Researcher: The target is a GFA family protein from Dyella, possibly just one domain of it.

Target sequence: MEYHARCHCSRVHFSFRSTEITSGKRCNCSLCIRRGAVLSPDYIMDADFTPHVDESDLAVYLWNDEVMRHYSCKACGIYIYGAVADEDGKDRYRVNLGCVDGLAALELDITIVDGKALPLADGS

Starting minibinder: QPLSPLERGERLLRIRARRYLKMQGDTSPASQRAYDELAERVRRGEMTADQAFARFLKIIDEQ

Folding the sequences together gives this model.
Amino acid sequence: MEYHARCHCSRVHFSFRSTEITSGKRCNCSLCIRRGAVLSPDYIMDADFTPHVDESDLAVYLWNDEVMRHYSCKACGIYIYGAVADEDGKDRYRVNLGCVDGLAALELDITIVDGKALPLADGS
Amino acid sequence: QPLSPLERGERLLRIRARRYLKMQGDTSPASQRAYDELAERVRRGEMTADQAFARFLKIIDEQ
Repeated sequence: MEYHARCHCSRVHFSFRSTEITSGKRCNCSLCIRRGAVLSPDYIMDADFTPHVDESDLAVYLWNDEVMRHYSCKACGIYIYGAVADEDGKDRYRVNLGCVDGLAALELDITIVDGKALPLADGS
Repeated sequence: QPLSPLERGERLLRIRARRYLKMQGDTSPASQRAYDELAERVRRGEMTADQAFARFLKIIDEQ
């Protein structure tokens, strides 16, 4: 299926191919609990993803182990997706399903991932 | 005693890999074997934690 997504103000938009989305994930770590986003259950690979073109519209945040790039719209502040690259420089993406047009993210089968239990890079 | 640079690299790889696998729900022995092999290379100074994790992602996603 083809999914179309955008931030709240519509400055940022992206699209991806995926099997039908019937579930989502939330993580309870300090970052994710503050965001409150329902995340895609799987990473979406580079070949199936069309990111927002104008990167100057995006804010990037690095936290903890600093490998995941967390993107938000600079104008409206809405979190859109996280991305991490493999050794060939190909990203995979975890999407904020609240950005996906026509998808009732809070009505999905949502699994809570206990990320709070994971050790942090700074040893805490 | 503070960790040596190689010990810090191994620890960082472990943290990154555990978080990635947990978010995927991946508990497979194959993923654990891929991690173990890369952790050994980091421990020996053959790869940085960044290089090892980037390769780990390619291996896991191609399984």

All structures and binding outcomes here are computed predictions, and none has been measured.

The first candidate is I15N/Y20F/D50K. In binder helix 1, I15 touches target L120 and Y20 touches target Y43, while D50 in helix 3 has no steady partner. Which is predicted to bind more tightly, candidate or parent sequence?

Modeller: The parent sequence. N15 meets target P119 and hydrogen-bonds to the L120 backbone, but binder R11 loses its own bond there. F20 still touches Y43, and K50 finds no partner. A polar side chain may suit the greasy L120 less well, though the swaps can't be separated.

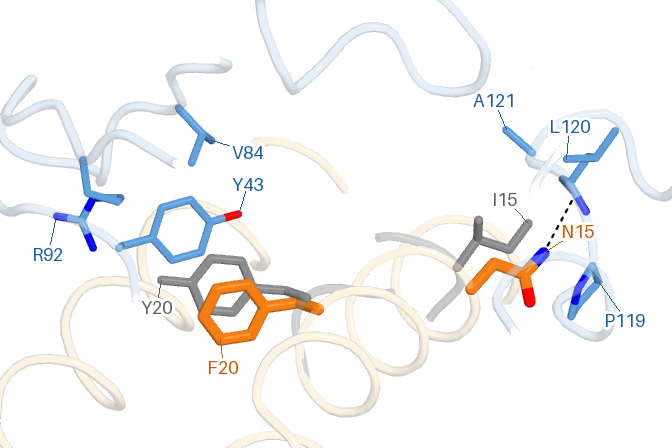
I15N and Y20F near target Y43, P119 and L120, with old side chains gray, new ones orange and target residues blue. Dashes in these pictures mark polar contacts in a single prediction; the discussion ignores those that don't recur across predictions.

Researcher: Take I15V/Y20D/M23L. Binder M23, also in helix 1, lies against target C27, R94 and V113, with a backbone hydrogen bond to K25. Does this improve predicted binding?

Modeller: No, it makes it far worse. V15 touches target L120 and A121, and D20 hydrogen-bonds to Y43, but L23 no longer reaches C27. Shorter side chains at all three positions may leave the interface underfilled.

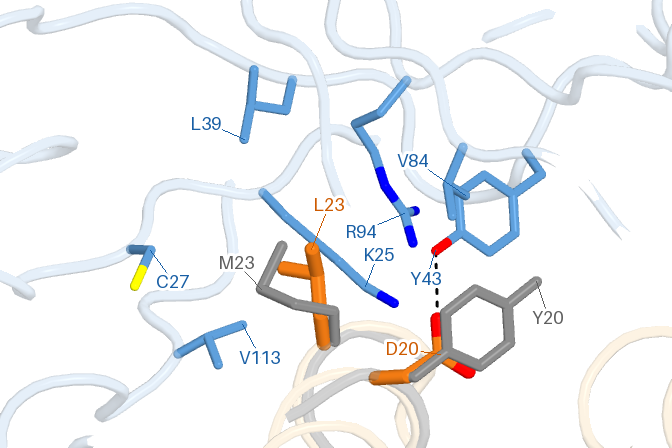
M23L and Y20D near target C27, Y43, R94 and V113.

Researcher: In R11K/A54L/R55M, binder R11 starts out bonded to the backbone of target L120 and A121. In helix 3, A54 nestles against target D86 and E87, and R55 forms a salt bridge with E87. Would the swaps impair modelled recognition?

Modeller: Yes, severely. The candidate can't be placed reliably, so its contacts are unknown. Methionine can't form that salt bridge, and leucine may crowd the spot where binder and target backbones hydrogen-bond.

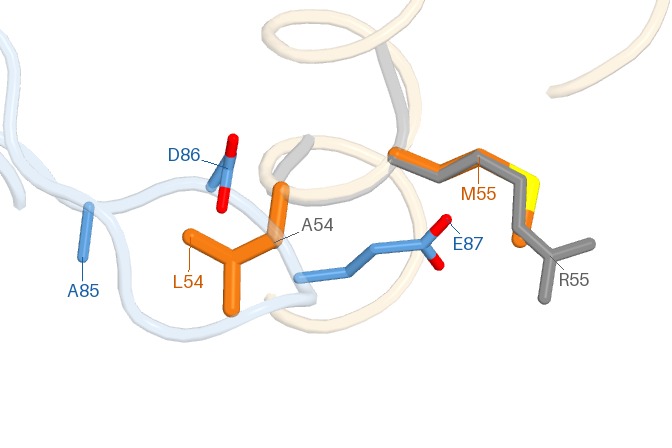
A54L and R55M overlaid on the parent pose, beside target A85, D86 and E87.

Researcher: R16Y/Y20R/A54V changes Y20 and A54 again, plus binder R16 in helix 1, which touches target D65 and V67 and bonds to the D65 backbone. Would one anticipate weaker binding?

Modeller: Yes, much weaker binding is anticipated, and no dependable pose emerges. Arginine at 20 might be repelled by nearby target R92, or valine might crowd E87, but both are guesses.

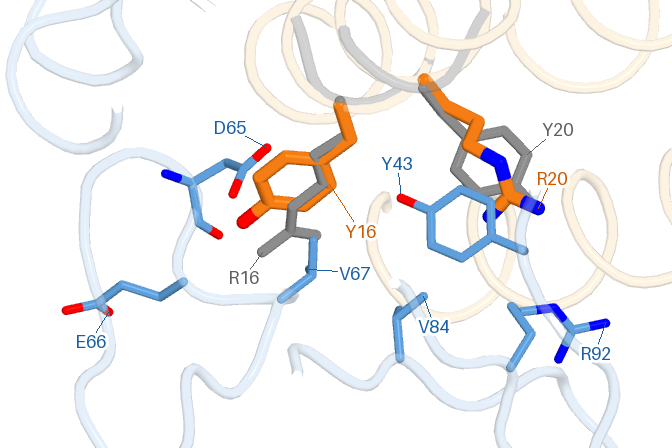
R16Y and Y20R overlaid on the parent pose, near target Y43, D65, V67 and R92.

Researcher: R19Q alters a helix 1 arginine that rests against target L118. Which comes out tighter in the predictions, candidate or parent?

Modeller: The parent, by a wide margin. This swap alone leaves the binding pose uncertain. Arginine's long chain and flat tip may cover L118 in a way that the smaller, polar glutamine can't.

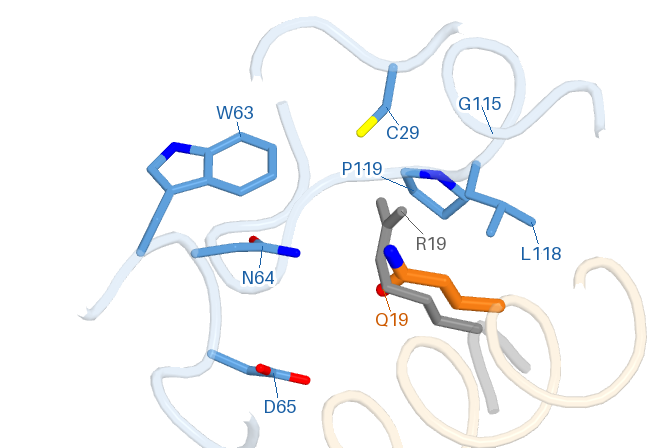
R19Q near target W63, L118 and P119.

Researcher: Does R16E, at the position touching target D65 and V67, improve computed binding?

Modeller: No, it makes it much worse. E16 touches both residues, but loses the backbone hydrogen bond and puts a negative charge beside D65. Repulsion is the likely cause. Binder M23 also slips off target C27.

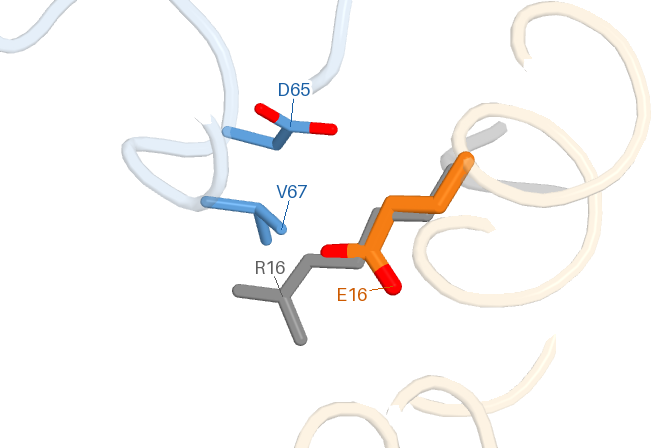
R16E beside target D65 and V67.

Researcher: I15E/Y20K/K22R changes the binder's contacts with target L120 and Y43, along with K22, which lies against target V113, D114 and L118 from helix 1. Is it true that predicted recognition would suffer?

Modeller: True, and badly, with no trustworthy arrangement for the complex. Putting charges in place of an aliphatic and an aromatic contact is plausibly costly, though no one swap can be blamed.

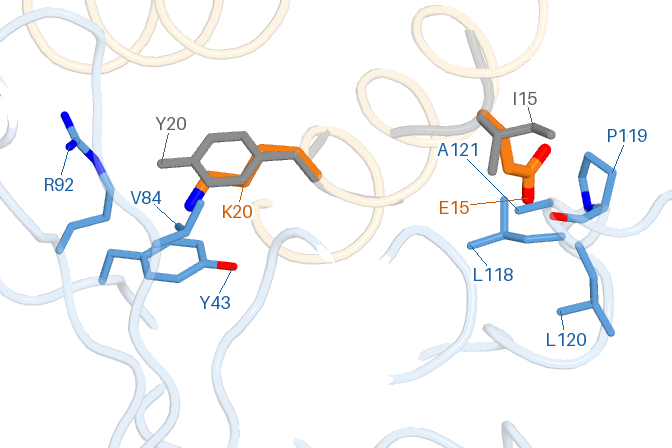
I15E and Y20K overlaid on the parent pose, near target Y43, R92 and L120.

Researcher: R19W replaces the arginine against target L118. Would one expect it to bind less well than the parent?

Modeller: No, comparable binding is expected. W19 keeps L118, adds target C29, W63 and G115, and hydrogen-bonds to the P119 backbone. Given glutamine's result, a large side chain with a flat face seems to matter more than charge. The extra contacts bring no clear gain, so R19 stays.

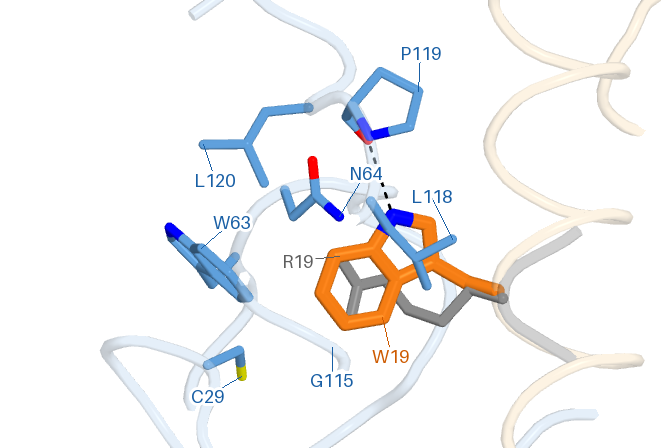
R19W among target C29, W63, G115, L118 and P119.

Researcher: R11N/I15L/D61E changes two binder residues facing target L120, plus D61 in helix 3, which touches target M45 and forms a salt bridge with R92. Which sequence do the predictions favor?

Modeller: The parent, strongly. N11 has no lasting contact, and L15 shifts to target P119 and A121. E61 keeps M45 and the salt bridge but comes close to the like-charged target D86. Both the lost backbone bonds at 11 and that repulsion could contribute.

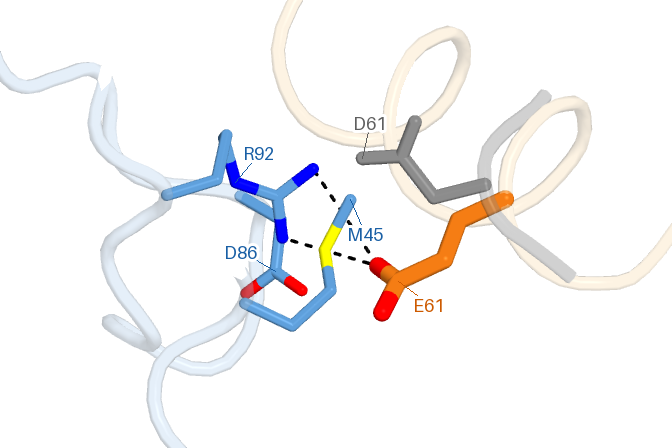
D61E near target M45, D86 and R92.

Researcher: R19K/L57K/K58Q alters the contact with target L118 and two helix 3 residues. Binder L57 sits against target V84, D86 and R92, while K58 runs along D86 to D88 and pairs with the D88 charge. Does predicted binding improve?

Modeller: No, it falls sharply, and the binder's position becomes unclear. Lysine at 57 would bring a positive charge toward target R92, glutamine at 58 can't form a salt bridge, and lysine at 19 lacks a flat tip. Any of these might be responsible.

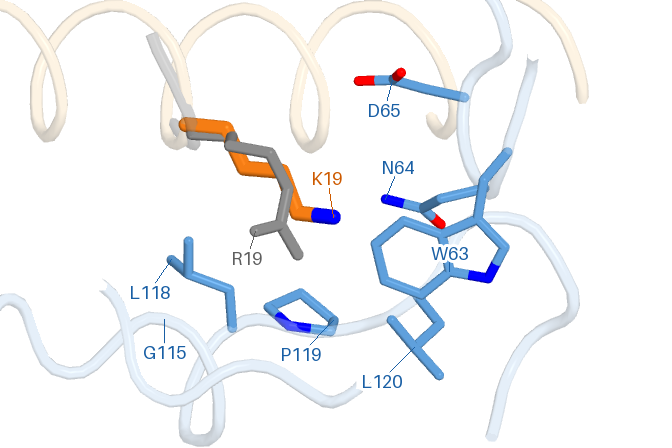
R19K overlaid on the parent pose, near target W63, L118 and P119.

Researcher: R11I/I15V/A54E changes the binder residues facing target L120 and A121, and the alanine against target D86 and E87. Is it fair to say modelled recognition would be impaired?

Modeller: Yes, heavily, and no credible complex is predicted. Isoleucine can't make arginine's side-chain hydrogen bonds, and glutamate at 54 would face an acidic loop, which probably repels it.

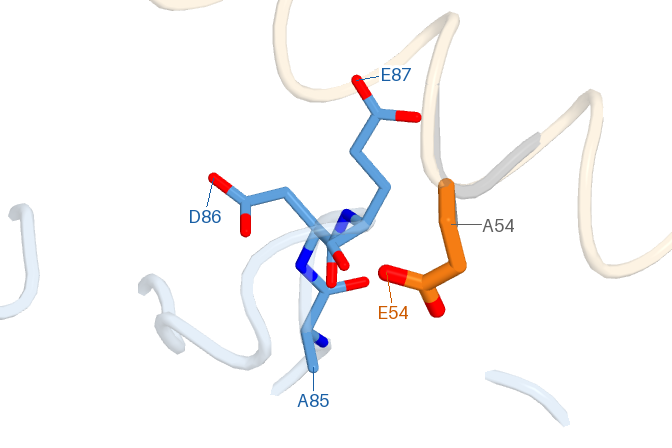
A54E overlaid on the parent pose, beside target A85, D86 and E87.

Researcher: In R16M/Y20W/D61E, the old binder residues touch target D65 and V67, Y43, and M45 and R92, respectively. Would one anticipate a weaker binder?

Modeller: Yes, a far weaker one is anticipated, with its placement unresolved. Tryptophan may be too bulky beside Y43, or E61 may again approach D86. There are no reliable contacts to settle it.

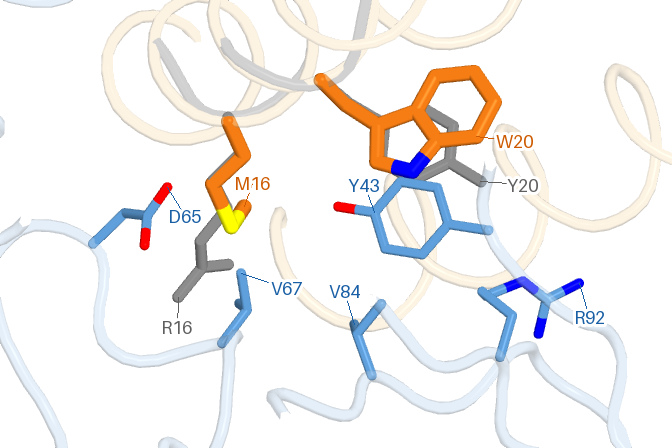
R16M and Y20W overlaid on the parent pose, near target Y43, D65, V67 and R92.

Researcher: R55K swaps the helix 3 arginine that pairs with target E87. Which is predicted to hold the target more tightly?

Modeller: Neither; they look equivalent. K55 keeps the salt bridge, and binder K58 now pairs with E87 too. Either positive side chain seems to serve, and the parent stays unchanged.

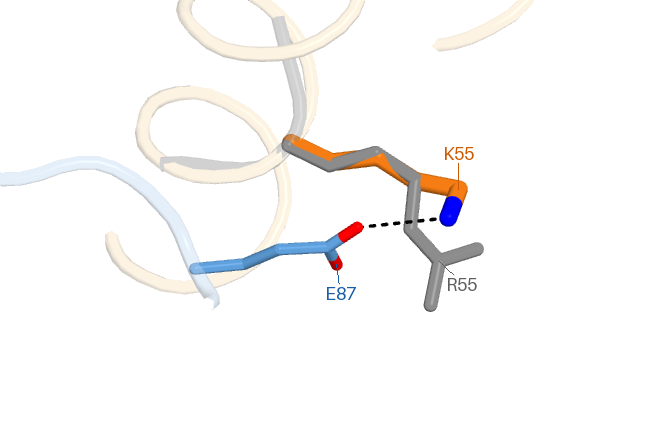
R55K beside target E87.

Researcher: D61N alters the binder aspartate that touches target M45 and pairs with R92. Does it help predicted binding?

Modeller: No, it hurts greatly, leaving no well-defined pose. Asparagine is nearly the same size but neutral, which suggests that the salt bridge to R92 is an important anchor.

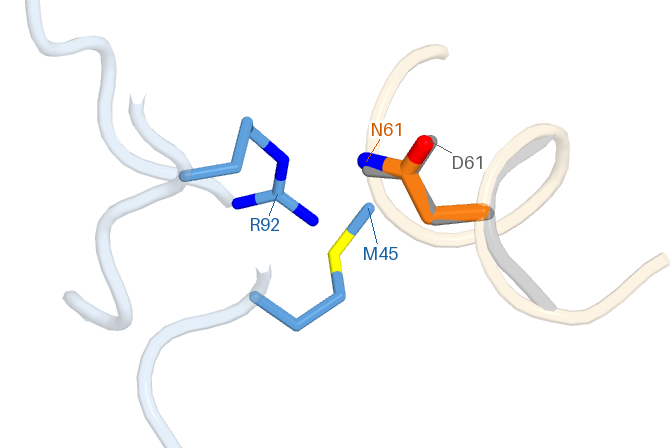
D61N near target M45 and R92.

Researcher: Consider K22V/M23F/Y35A. Binder K22 touches target V113, D114 and L118, and M23 touches C27, R94 and V113. Y35, in helix 2, has no steady target contact. Would this impair computed recognition?

Modeller: No, recognition is predicted to improve, and this becomes the parent sequence. F23 keeps methionine's contacts and also lies against target K25 and L39. V22 touches only L118, and A35 has no partner. Binder Y20 gains a hydrogen bond to target R92, while A54 loses its backbone bond to E87. The ring may fill its site more fully, but the gain belongs to the swaps together.

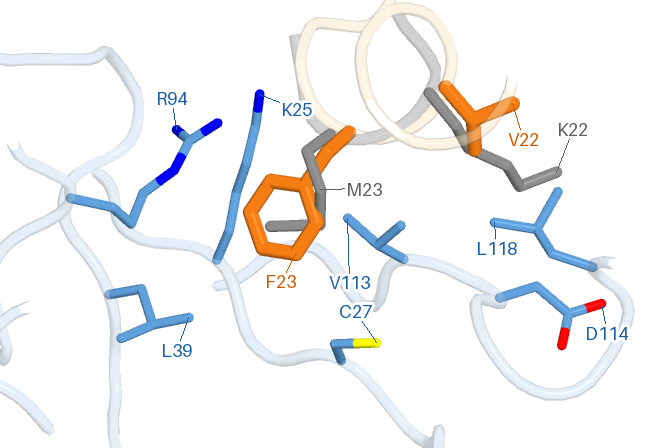
M23F and K22V near target K25, C27, L39, V113 and L118.

Researcher: On that parent, G9A/F23M/A54G changes binder G9, which lacks a steady contact in helix 1, F23 in its site by target C27 and L39, and A54 against target E87. Would one expect weaker binding?

Modeller: No, about the same is expected, so the parent stays. M23 gives up the side-chain contacts with target K25 and L39 but adds a backbone bond to R94. G54 restores the backbone bond to E87, and A9 has no partner. Either these changes offset each other, or phenylalanine isn't essential to the earlier gain.

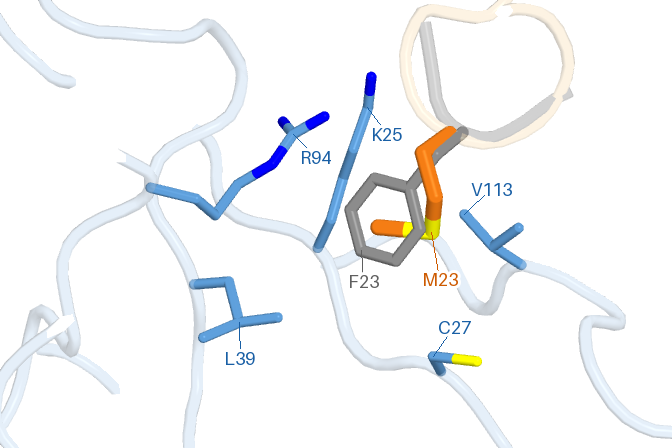
F23M among target K25, C27, L39, R94 and V113.

Researcher: R16I replaces the binder arginine that touches target V67 and bonds to the D65 backbone. Which is predicted to bind more tightly, candidate or parent?

Modeller: The candidate, which becomes the parent sequence. I16 touches D65 and V67 without the hydrogen bond. Nearby, binder L12 moves from target D65 to A121, I15 gains contact with L120 and A121, and R11 loses its bond to L120. A compact nonpolar side chain probably suits V67 while avoiding glutamate's repulsion. Tyrosine and methionine appeared here only alongside other swaps, so they say little.

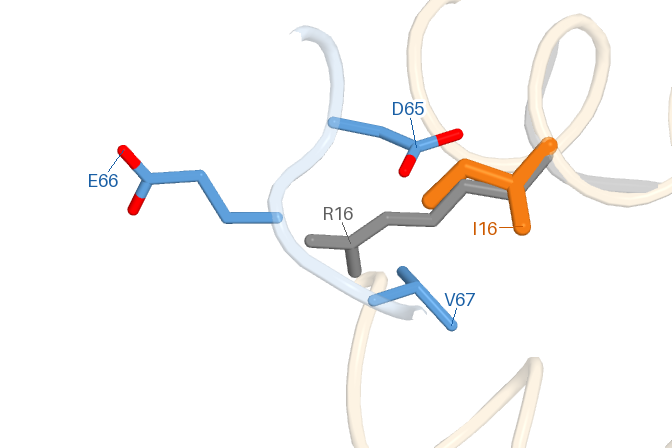
R16I beside target D65, E66 and V67.

Researcher: Which design is best overall, and what does this target want?

Modeller: The best predicted binder carries R16I/K22V/M23F/Y35A, and its interface is modelled with confidence.

Final sequence: QPLSPLERGERLLRIIARRYLVFQGDTSPASQRAADELAERVRRGEMTADQAFARFLKIIDEQ

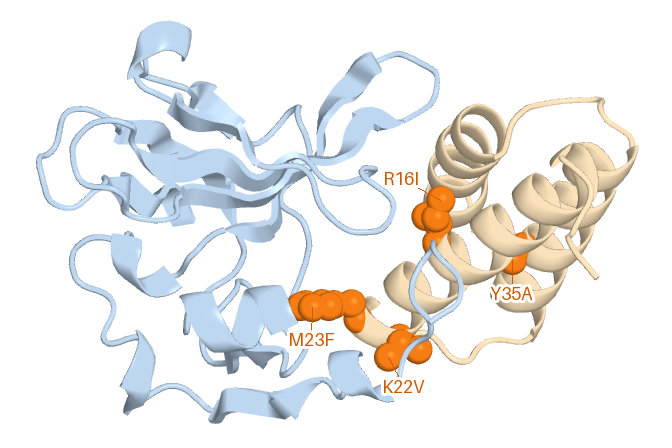
The final complex, with the target pale blue, the binder pale orange and side chains that differ from the start as orange spheres.

Along binder helix 1, the predictions favor largely nonpolar contact: isoleucine at 16 against target V67, a large arginine or tryptophan at 19 over L118, and phenylalanine or methionine at 23 by C27 and V113, with valine accepted at 22. Binder R11, I15 and Y20 look worth keeping, although they were only ever changed in combinations.

Along helix 3, they favor matched charges: aspartate at 61 for target R92, and arginine or lysine at 55 for E87. Less directly, they support lysine at 58 for target D88, leucine at 57 against V84, and a small residue at 54, close to the E87 backbone.

The clearest things they disfavor are an acid at 16 beside target D65, glutamine at 19, and neutralizing D61. Bulky or acidic residues at 54 also look risky, and extra contacts alone don't guarantee better predicted binding.